Mutating a nanobody against a Nocardia YbaB/EbfC family protein

The target is a YbaB/EbfC family nucleoid-associated protein from Nocardia.

Target sequence: MPTRVIRLSRRNFDRGTTLSRANGPDEIQRINEQLAGIRGSARAQDGSVSIVADVGGRIKDLWIADWAVEQHGTQRLAEIIIDKHRTALAAAHDEALRVFDAPEGSRAPQL

Starting nanobody, numbered sequentially along the chain: QVQLVESGGGLVQAGGSLRLSCAASGALSSFDLVTWFRQAPGKEREFVAAVEISDGSTTYLPSVKGRFTISRDNAKNTVYLQMSSLKPEDTAVYYCGGPAYKNRNSARPNYYWGQGTQVTVSS

A model of the two together, with the target as the first chain:
Amino acid sequence: MPTRVIRLSRRNFDRGTTLSRANGPDEIQRINEQLAGIRGSARAQDGSVSIVADVGGRIKDLWIADWAVEQHGTQRLAEIIIDKHRTALAAAHDEALRVFDAPEGSRAPQL
Amino acid sequence: QVQLVESGGGLVQAGGSLRLSCAASGALSSFDLVTWFRQAPGKEREFVAAVEISDGSTTYLPSVKGRFTISRDNAKNTVYLQMSSLKPEDTAVYYCGGPAYKNRNSARPNYYWGQGTQVTVSS
């Protein structure tokens, strides 16, 4: 089976949010697997929180420093985690754009 | 193994100054961030300041902002905490630590800690 590089555009993304117009179920599955492998990360500036998310917003990893609860309290720490999750998701989306919307001659390999 | 060693603590009069050093046994660039913490007797450990090793950006505990300055010297593999206008309330064991991340897709650092240096501010 020939391998196809599927180009995603921001405009085409709005038409149902799927890649169903590809060459069939196997191609759609491969594209979805590529997207599922993309990660974004974010880290609090004081070193209290580190988080990794995928493009769907799933938390893939979360690390909280042993001192973080003592320093921030539970409420403030939750706010930091929520903020860094949002930042990690934005980074994952930016990485997806780089991989699938890269300039000509620059084809990013799958992660 | 990379280790962090604090020095520069001691006894100082209120209003005085001290400069603490946090020396890394390997390249300081192995760390993303180096932080100073302090712990006074009978109190919880408290974040004091942090510096990003790559770009030098800093974060401070509000009660020390304007009195303390954290800085780095990558050539000497050392982070400094310059403490000025010291108060008896600053009396504590000060220690440095920092995360070193394997890559941008890892949330889990290798975290390194020093053994601490005593700062005593007399009234």

All structures and binding effects described here are computed predictions, and none has been measured.

1. R108L+Y111G changes two CDR3 residues, and predicted affinity decreases relative to the starting nanobody, which remains the template, the best design so far. In the template, Arg108 forms a salt bridge with target Asp61, and both Arg108 and Tyr111 rest against target Trp63. The candidate gives up the charge and the aromatic ring, and cannot be placed reliably on the target. The effects of the two mutations cannot be separated.

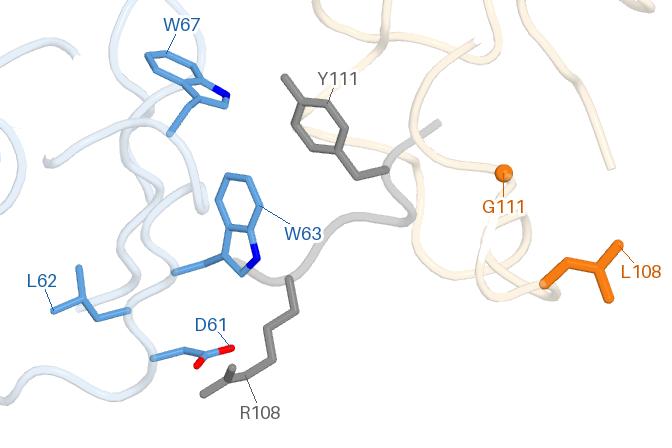
R108L+Y111G is overlaid on the template's pose near target Asp61, Leu62, Trp63 and Trp67, with old side chains gray, new ones orange and target residues blue. Each close-up shows one of several predicted models, with close polar atoms joined by dashes; the text follows the consensus of the predictions, so the two can differ.

2. With A107I in CDR3, predicted affinity decreases. The binder's Ala107 lies against Ser50, Ile51 and Asp61 on the target's strands, and its backbone hydrogen-bonds to Ser50. So close an approach probably leaves little room for branched isoleucine, although the candidate yields no dependable binding geometry to confirm this.

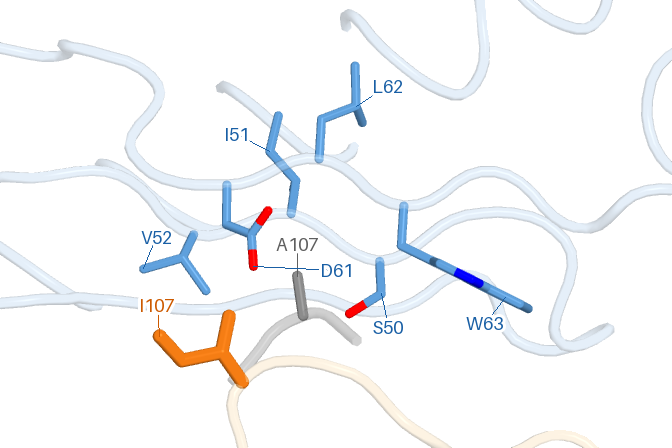
A107I is overlaid on the template's pose among target Ser50, Ile51, Val52, Asp61, Leu62 and Trp63.

3. The CDR3 mutation P109V lowers predicted affinity. The binder's Pro109 sits against target Trp63, whereas the valine candidate's placement is uncertain. Proline both restricts the backbone and pairs well with aromatic rings, and valine may fall short in either role.

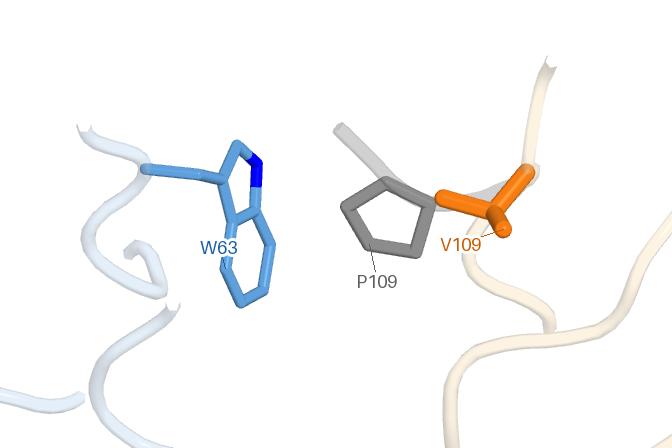
P109V is superimposed on the template's pose beside target Trp63.

4. Y101F+R108G alters two CDR3 positions, and predicted affinity decreases. The template's Tyr101 contacts target Arg43 and Ser50, while its Arg108 engages target Asp61 and Trp63. With the tyrosine hydroxyl and the whole arginine side chain gone, no reliable complex emerges. Either loss could be responsible.

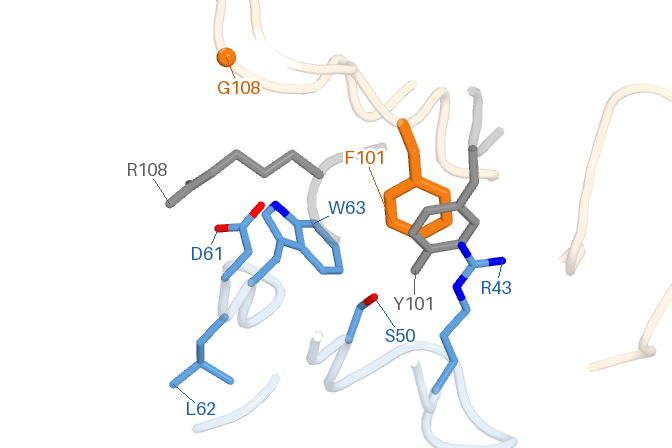
Y101F+R108G is overlaid on the template's pose near target Arg43, Ser50, Asp61, Leu62 and Trp63.

5. With Y101W in CDR3, predicted affinity increases greatly. Tryptophan keeps tyrosine's contacts with target Arg43 and Ser50, adds a hydrogen bond to Ser50 and reaches target Trp63. Its broader ring and NH donor appear to suit this partly polar strand surface. Elsewhere, binder Ser57, Thr59 and Ala107 gain contacts with target Gln45, Asp46 and Trp63, respectively, while binder Leu33 leaves Asp46. This candidate becomes the template.

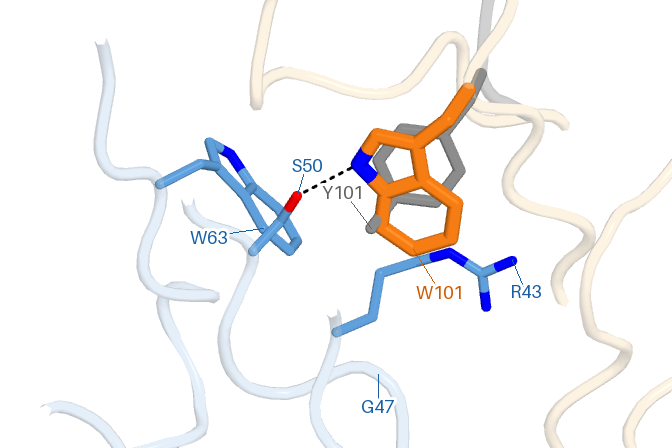
Y101W is shown with target Arg43, Gly47, Ser50 and Trp63.

6. T59S removes a methyl group in CDR2, and predicted affinity decreases. Threonine rests on Asp46 in a target loop, whereas serine contacts neighboring Gln45 and hydrogen-bonds to its backbone. Binder Asp32 loses its salt bridge to target Arg43, and binder Ser57 its hydrogen bond to Gln45. These losses may outweigh the new bond.

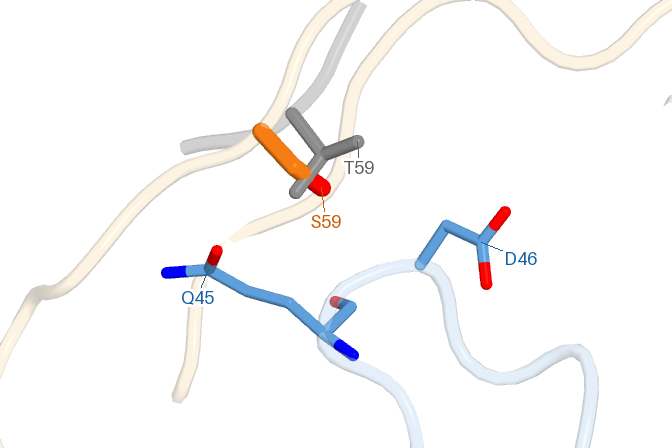
T59S appears beside target Gln45 and Asp46.

7. N105H, in CDR3, leaves predicted affinity about the same. Asparagine only grazes target Arg39, Val52 and Asp61, while histidine settles its ring against Arg39. The closer contact brings no evident benefit, and the template keeps Asn105.

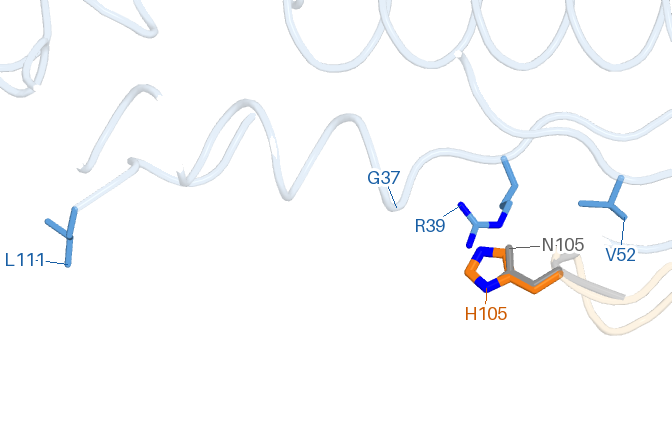
N105H is shown with target Gly37, Arg39, Val52 and Leu111.

8. T59R+P109M combines mutations in CDR2 and CDR3, and predicted affinity decreases sharply. The template's Thr59 and Pro109 contact target Asp46 and Trp63, respectively, but the candidate has no trustworthy bound arrangement. Long, flexible side chains may fit poorly in place of these compact ones, even though arginine could in principle pair with Asp46. Neither mutation can be blamed alone.

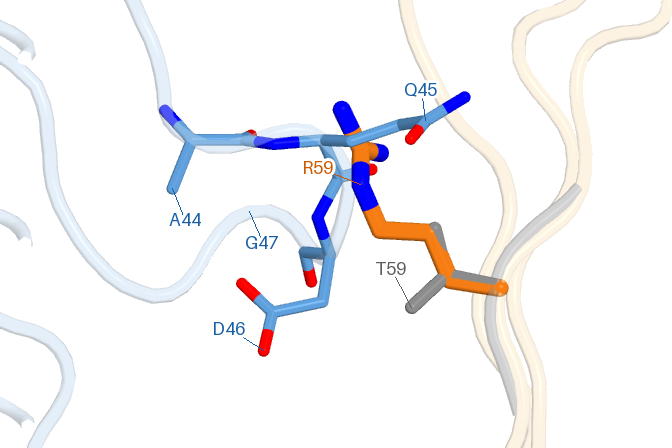
T59R is overlaid on the template's pose near target Ala44, Gln45, Asp46 and Gly47.

9. When D32E lengthens an acidic side chain in CDR1, predicted affinity decreases. Both aspartate and glutamate lie against target Arg43 and form a salt bridge with it, while a hydrogen bond to target Gln45 passes from binder Ser57 to Thr59. These similar contacts do not explain the decrease.

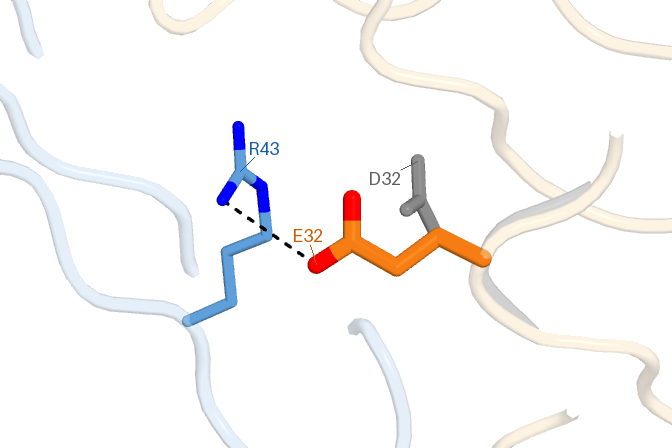
D32E appears beside target Arg43.

10. P99L, in CDR3, increases predicted affinity. Proline makes no consistent contact here, whereas leucine reaches target Trp63, plausibly covering part of its nonpolar ring. The gain comes despite three lost contacts: binder Asp32's salt bridge to target Arg43, and the packing of binder Thr59 and Trp101 against target Asp46 and Trp63, respectively. The template now carries P99L+Y101W.

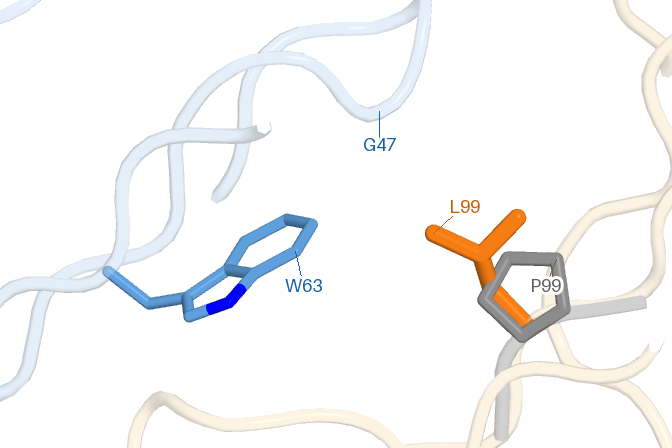
P99L is shown with target Gly47 and Trp63.

11. With A100S in CDR3, predicted affinity is essentially unchanged. Neither alanine nor serine engages the target steadily, so the added hydroxyl has no apparent partner there. Binder Tyr111 gains contact with target Trp63, but the mutation is not carried forward.

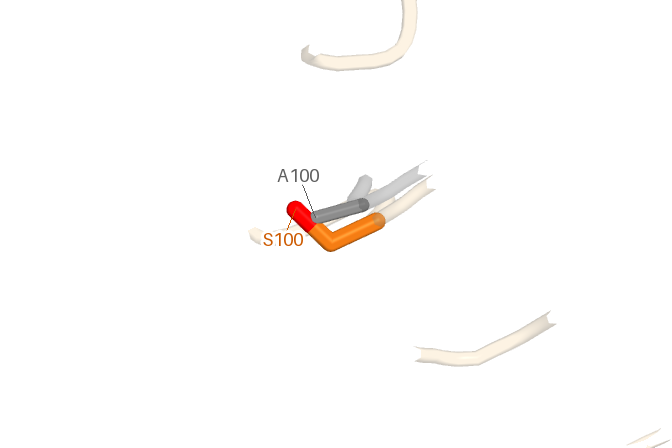
A100S is shown with no target residue close enough to draw.

12. W101E places an acid in CDR3, and predicted affinity decreases. Tryptophan lies against target Arg43 and Ser50 and hydrogen-bonds to the serine. Glutamate holds no lasting contact, despite a charge complementary to Arg43. New contacts from binder Leu33 to Arg43 and from binder Tyr111 to target Trp63 apparently cannot replace the ring.

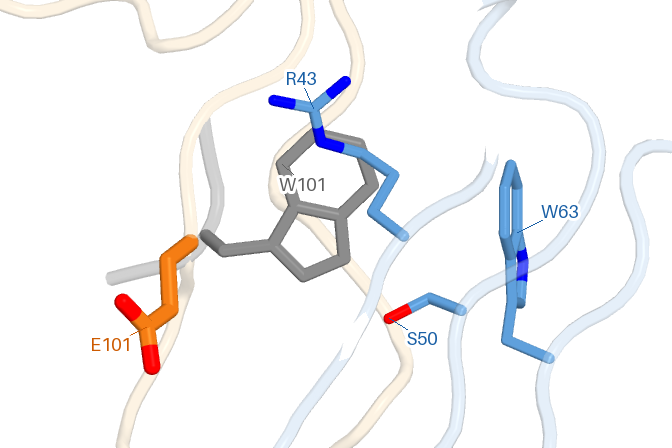
W101E appears with target Arg43, Ser50 and Trp63.

13. For the CDR3 pair N105Y+Y111E, predicted affinity increases. Binder Tyr105 leans on target Arg39, which asparagine only brushes. At binder position 111, tyrosine's hydrogen bond to target Trp67 gives way to glutamate's marginal contact with Trp63. Binder Arg104 also gains contact with Arg39 and a salt bridge to target Glu95, and binder Leu99 meets target Gly47. This wider footprint may explain the gain, though neither mutation is tested alone. Both enter the template.

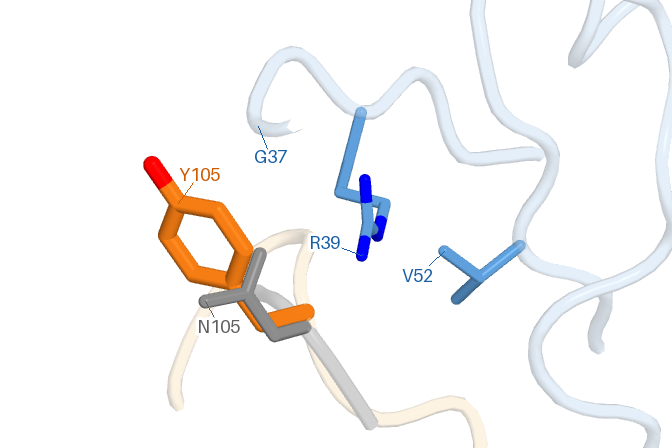
N105Y is shown with target Gly37, Arg39 and Val52.

14. After E52W in CDR2, predicted affinity stays about level. Glutamate's salt bridge to target Arg43 is replaced by tryptophan's packing against Arg43 and Gln45 and a hydrogen bond to the Gln45 backbone. Other binder residues gain contacts with target Gln45, Asp46 and Trp63 but lose packing against Arg39 and Ile51. The exchanges seem to cancel, and the template keeps Glu52.

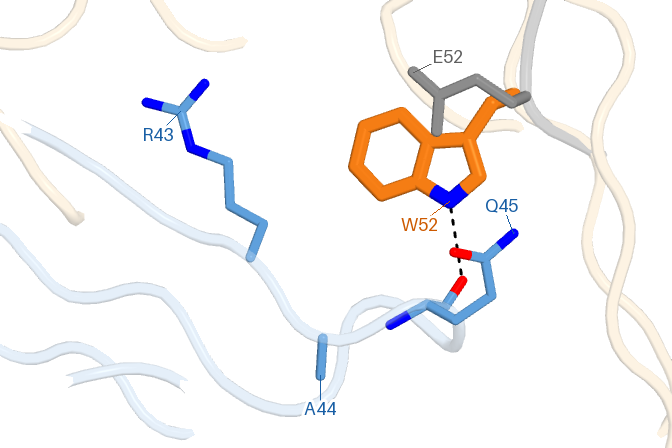
E52W appears beside target Arg43, Ala44 and Gln45.

15. A107L enlarges a CDR3 side chain, and predicted affinity decreases. Alanine nestles among target Ser50, Ile51, Asp61, Leu62 and Trp63, with backbone hydrogen bonds to Ser50 and Asp61. Leucine loses the bond to Asp61 and the contacts with Ile51 and Leu62. Other contacts rearrange, with binder Trp101 no longer resting on Ser50, which suggests that the added bulk unseats the loop.

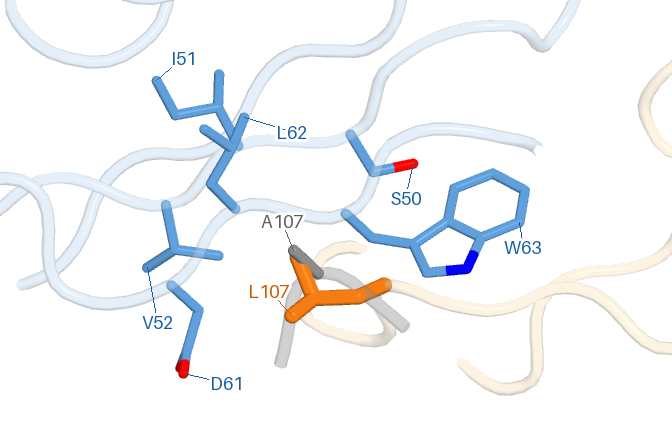
A107L is shown among target Ser50, Ile51, Val52, Asp61, Leu62 and Trp63.

16. With A107W at the same position, predicted affinity decreases steeply. The backbone bond to target Ser50 survives, but alanine's other contacts give way to packing against target Val52 alone. Binder Arg104 also disengages from target Arg39. Together with the isoleucine and leucine candidates, this points to a site too tight for large side chains.

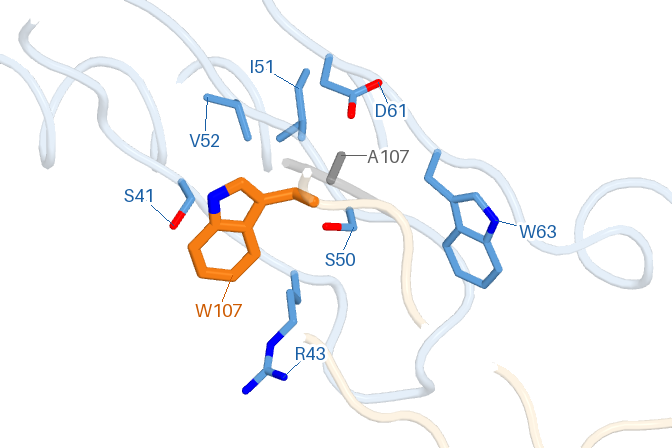
A107W appears with target Ser41, Arg43, Ser50, Ile51, Val52, Asp61 and Trp63.

17. R104D reverses a charge in CDR3, and predicted affinity hardly changes. Arginine bonds to the backbone of target Arg39 and pairs with target Glu95. Aspartate instead hydrogen-bonds to target Ser41 and pairs with target Arg43, which loses its salt bridge to binder Glu52. This region seems to offer partners for either charge. The template retains Arg104.

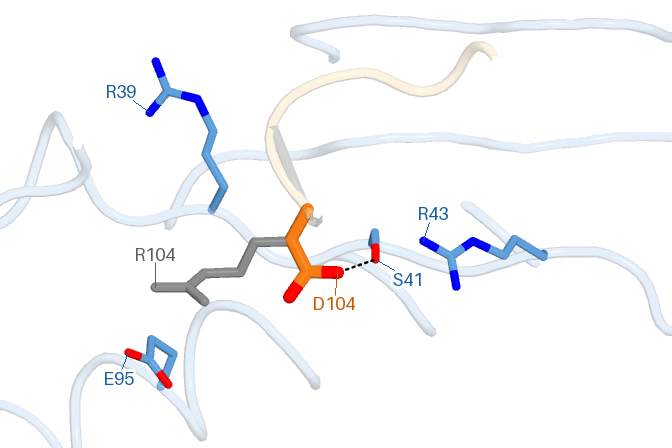
R104D is shown with target Arg39, Ser41, Arg43 and Glu95.

18. The CDR1 mutation T35D has no clear effect on predicted affinity. Both side chains merely skim target Asp46, perhaps too lightly for the like charges to matter. Binder Leu99 gains contact with target Trp63 while binder Glu52 loses its bridge to target Arg43. The template stands.

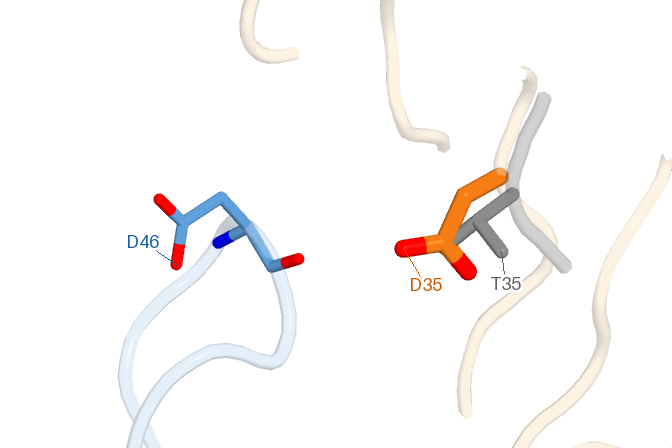
T35D appears beside target Asp46.

19. With Y105D in CDR3, predicted affinity remains about the same. Tyrosine's packing against target Arg39 fades to glancing contacts with Arg39, Val52 and Asp61, and binder Arg104 loses its hold on target Arg39 and Glu95. These contacts thus appear dispensable, which weakens them as an explanation for the gain in candidate 13. The mutation is not kept.

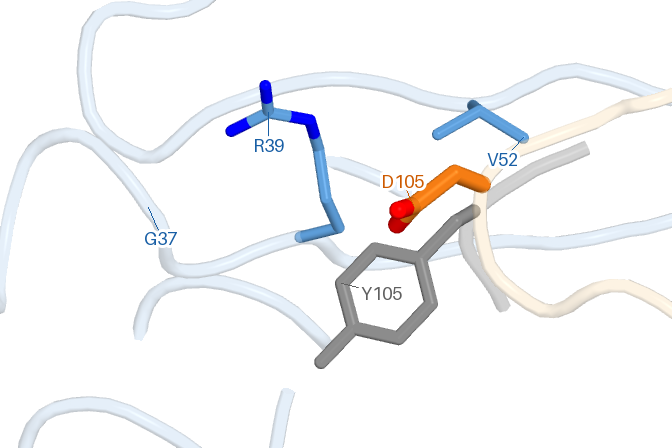
Y105D is shown with target Gly37, Arg39 and Val52.

The best design overall is candidate 13, which carries P99L+Y101W+N105Y+Y111E. Its predicted affinity is far above that of the starting nanobody, and its interface is modelled with confidence.

Final sequence: QVQLVESGGGLVQAGGSLRLSCAASGALSSFDLVTWFRQAPGKEREFVAAVEISDGSTTYLPSVKGRFTISRDNAKNTVYLQMSSLKPEDTAVYYCGGLAWKNRYSARPNEYWGQGTQVTVSS

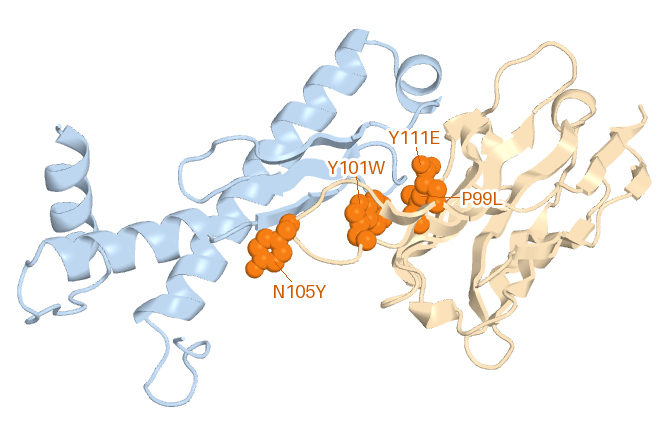
The final complex shows the target in pale blue and the binder in pale orange, with the side chains changed by P99L+Y101W+N105Y+Y111E as orange spheres.

The predictions favor a CDR3 that fits closely against the target's strands around Arg43, Ser50, Asp61 and Trp63. On the binder, this means tryptophan at 101 for broad packing and a hydrogen bond, nonpolar leucine at 99 near target Gly47 and Trp63, small alanine at 107 where the backbone bonds to the target, and proline at 109 against Trp63. Binder Arg108 also rests on Trp63, though it is replaced only in double mutations. The framework's Phe37, Glu44 and Phe47 cover the target's helical Trp67, Glu70 and Gln71, but their preferences are untested.

The predictions also prefer the binder's Asp32 and Thr59 to their close relatives glutamate and serine, while positions 35, 52, 100, 104 and 105 tolerate the alternatives tried. Glu111 is supported only as part of a pair. The changes they most clearly disfavor are added bulk at 107, an acid in place of the ring at 101, loss of proline at 109, and long side chains at 59 and 109 together.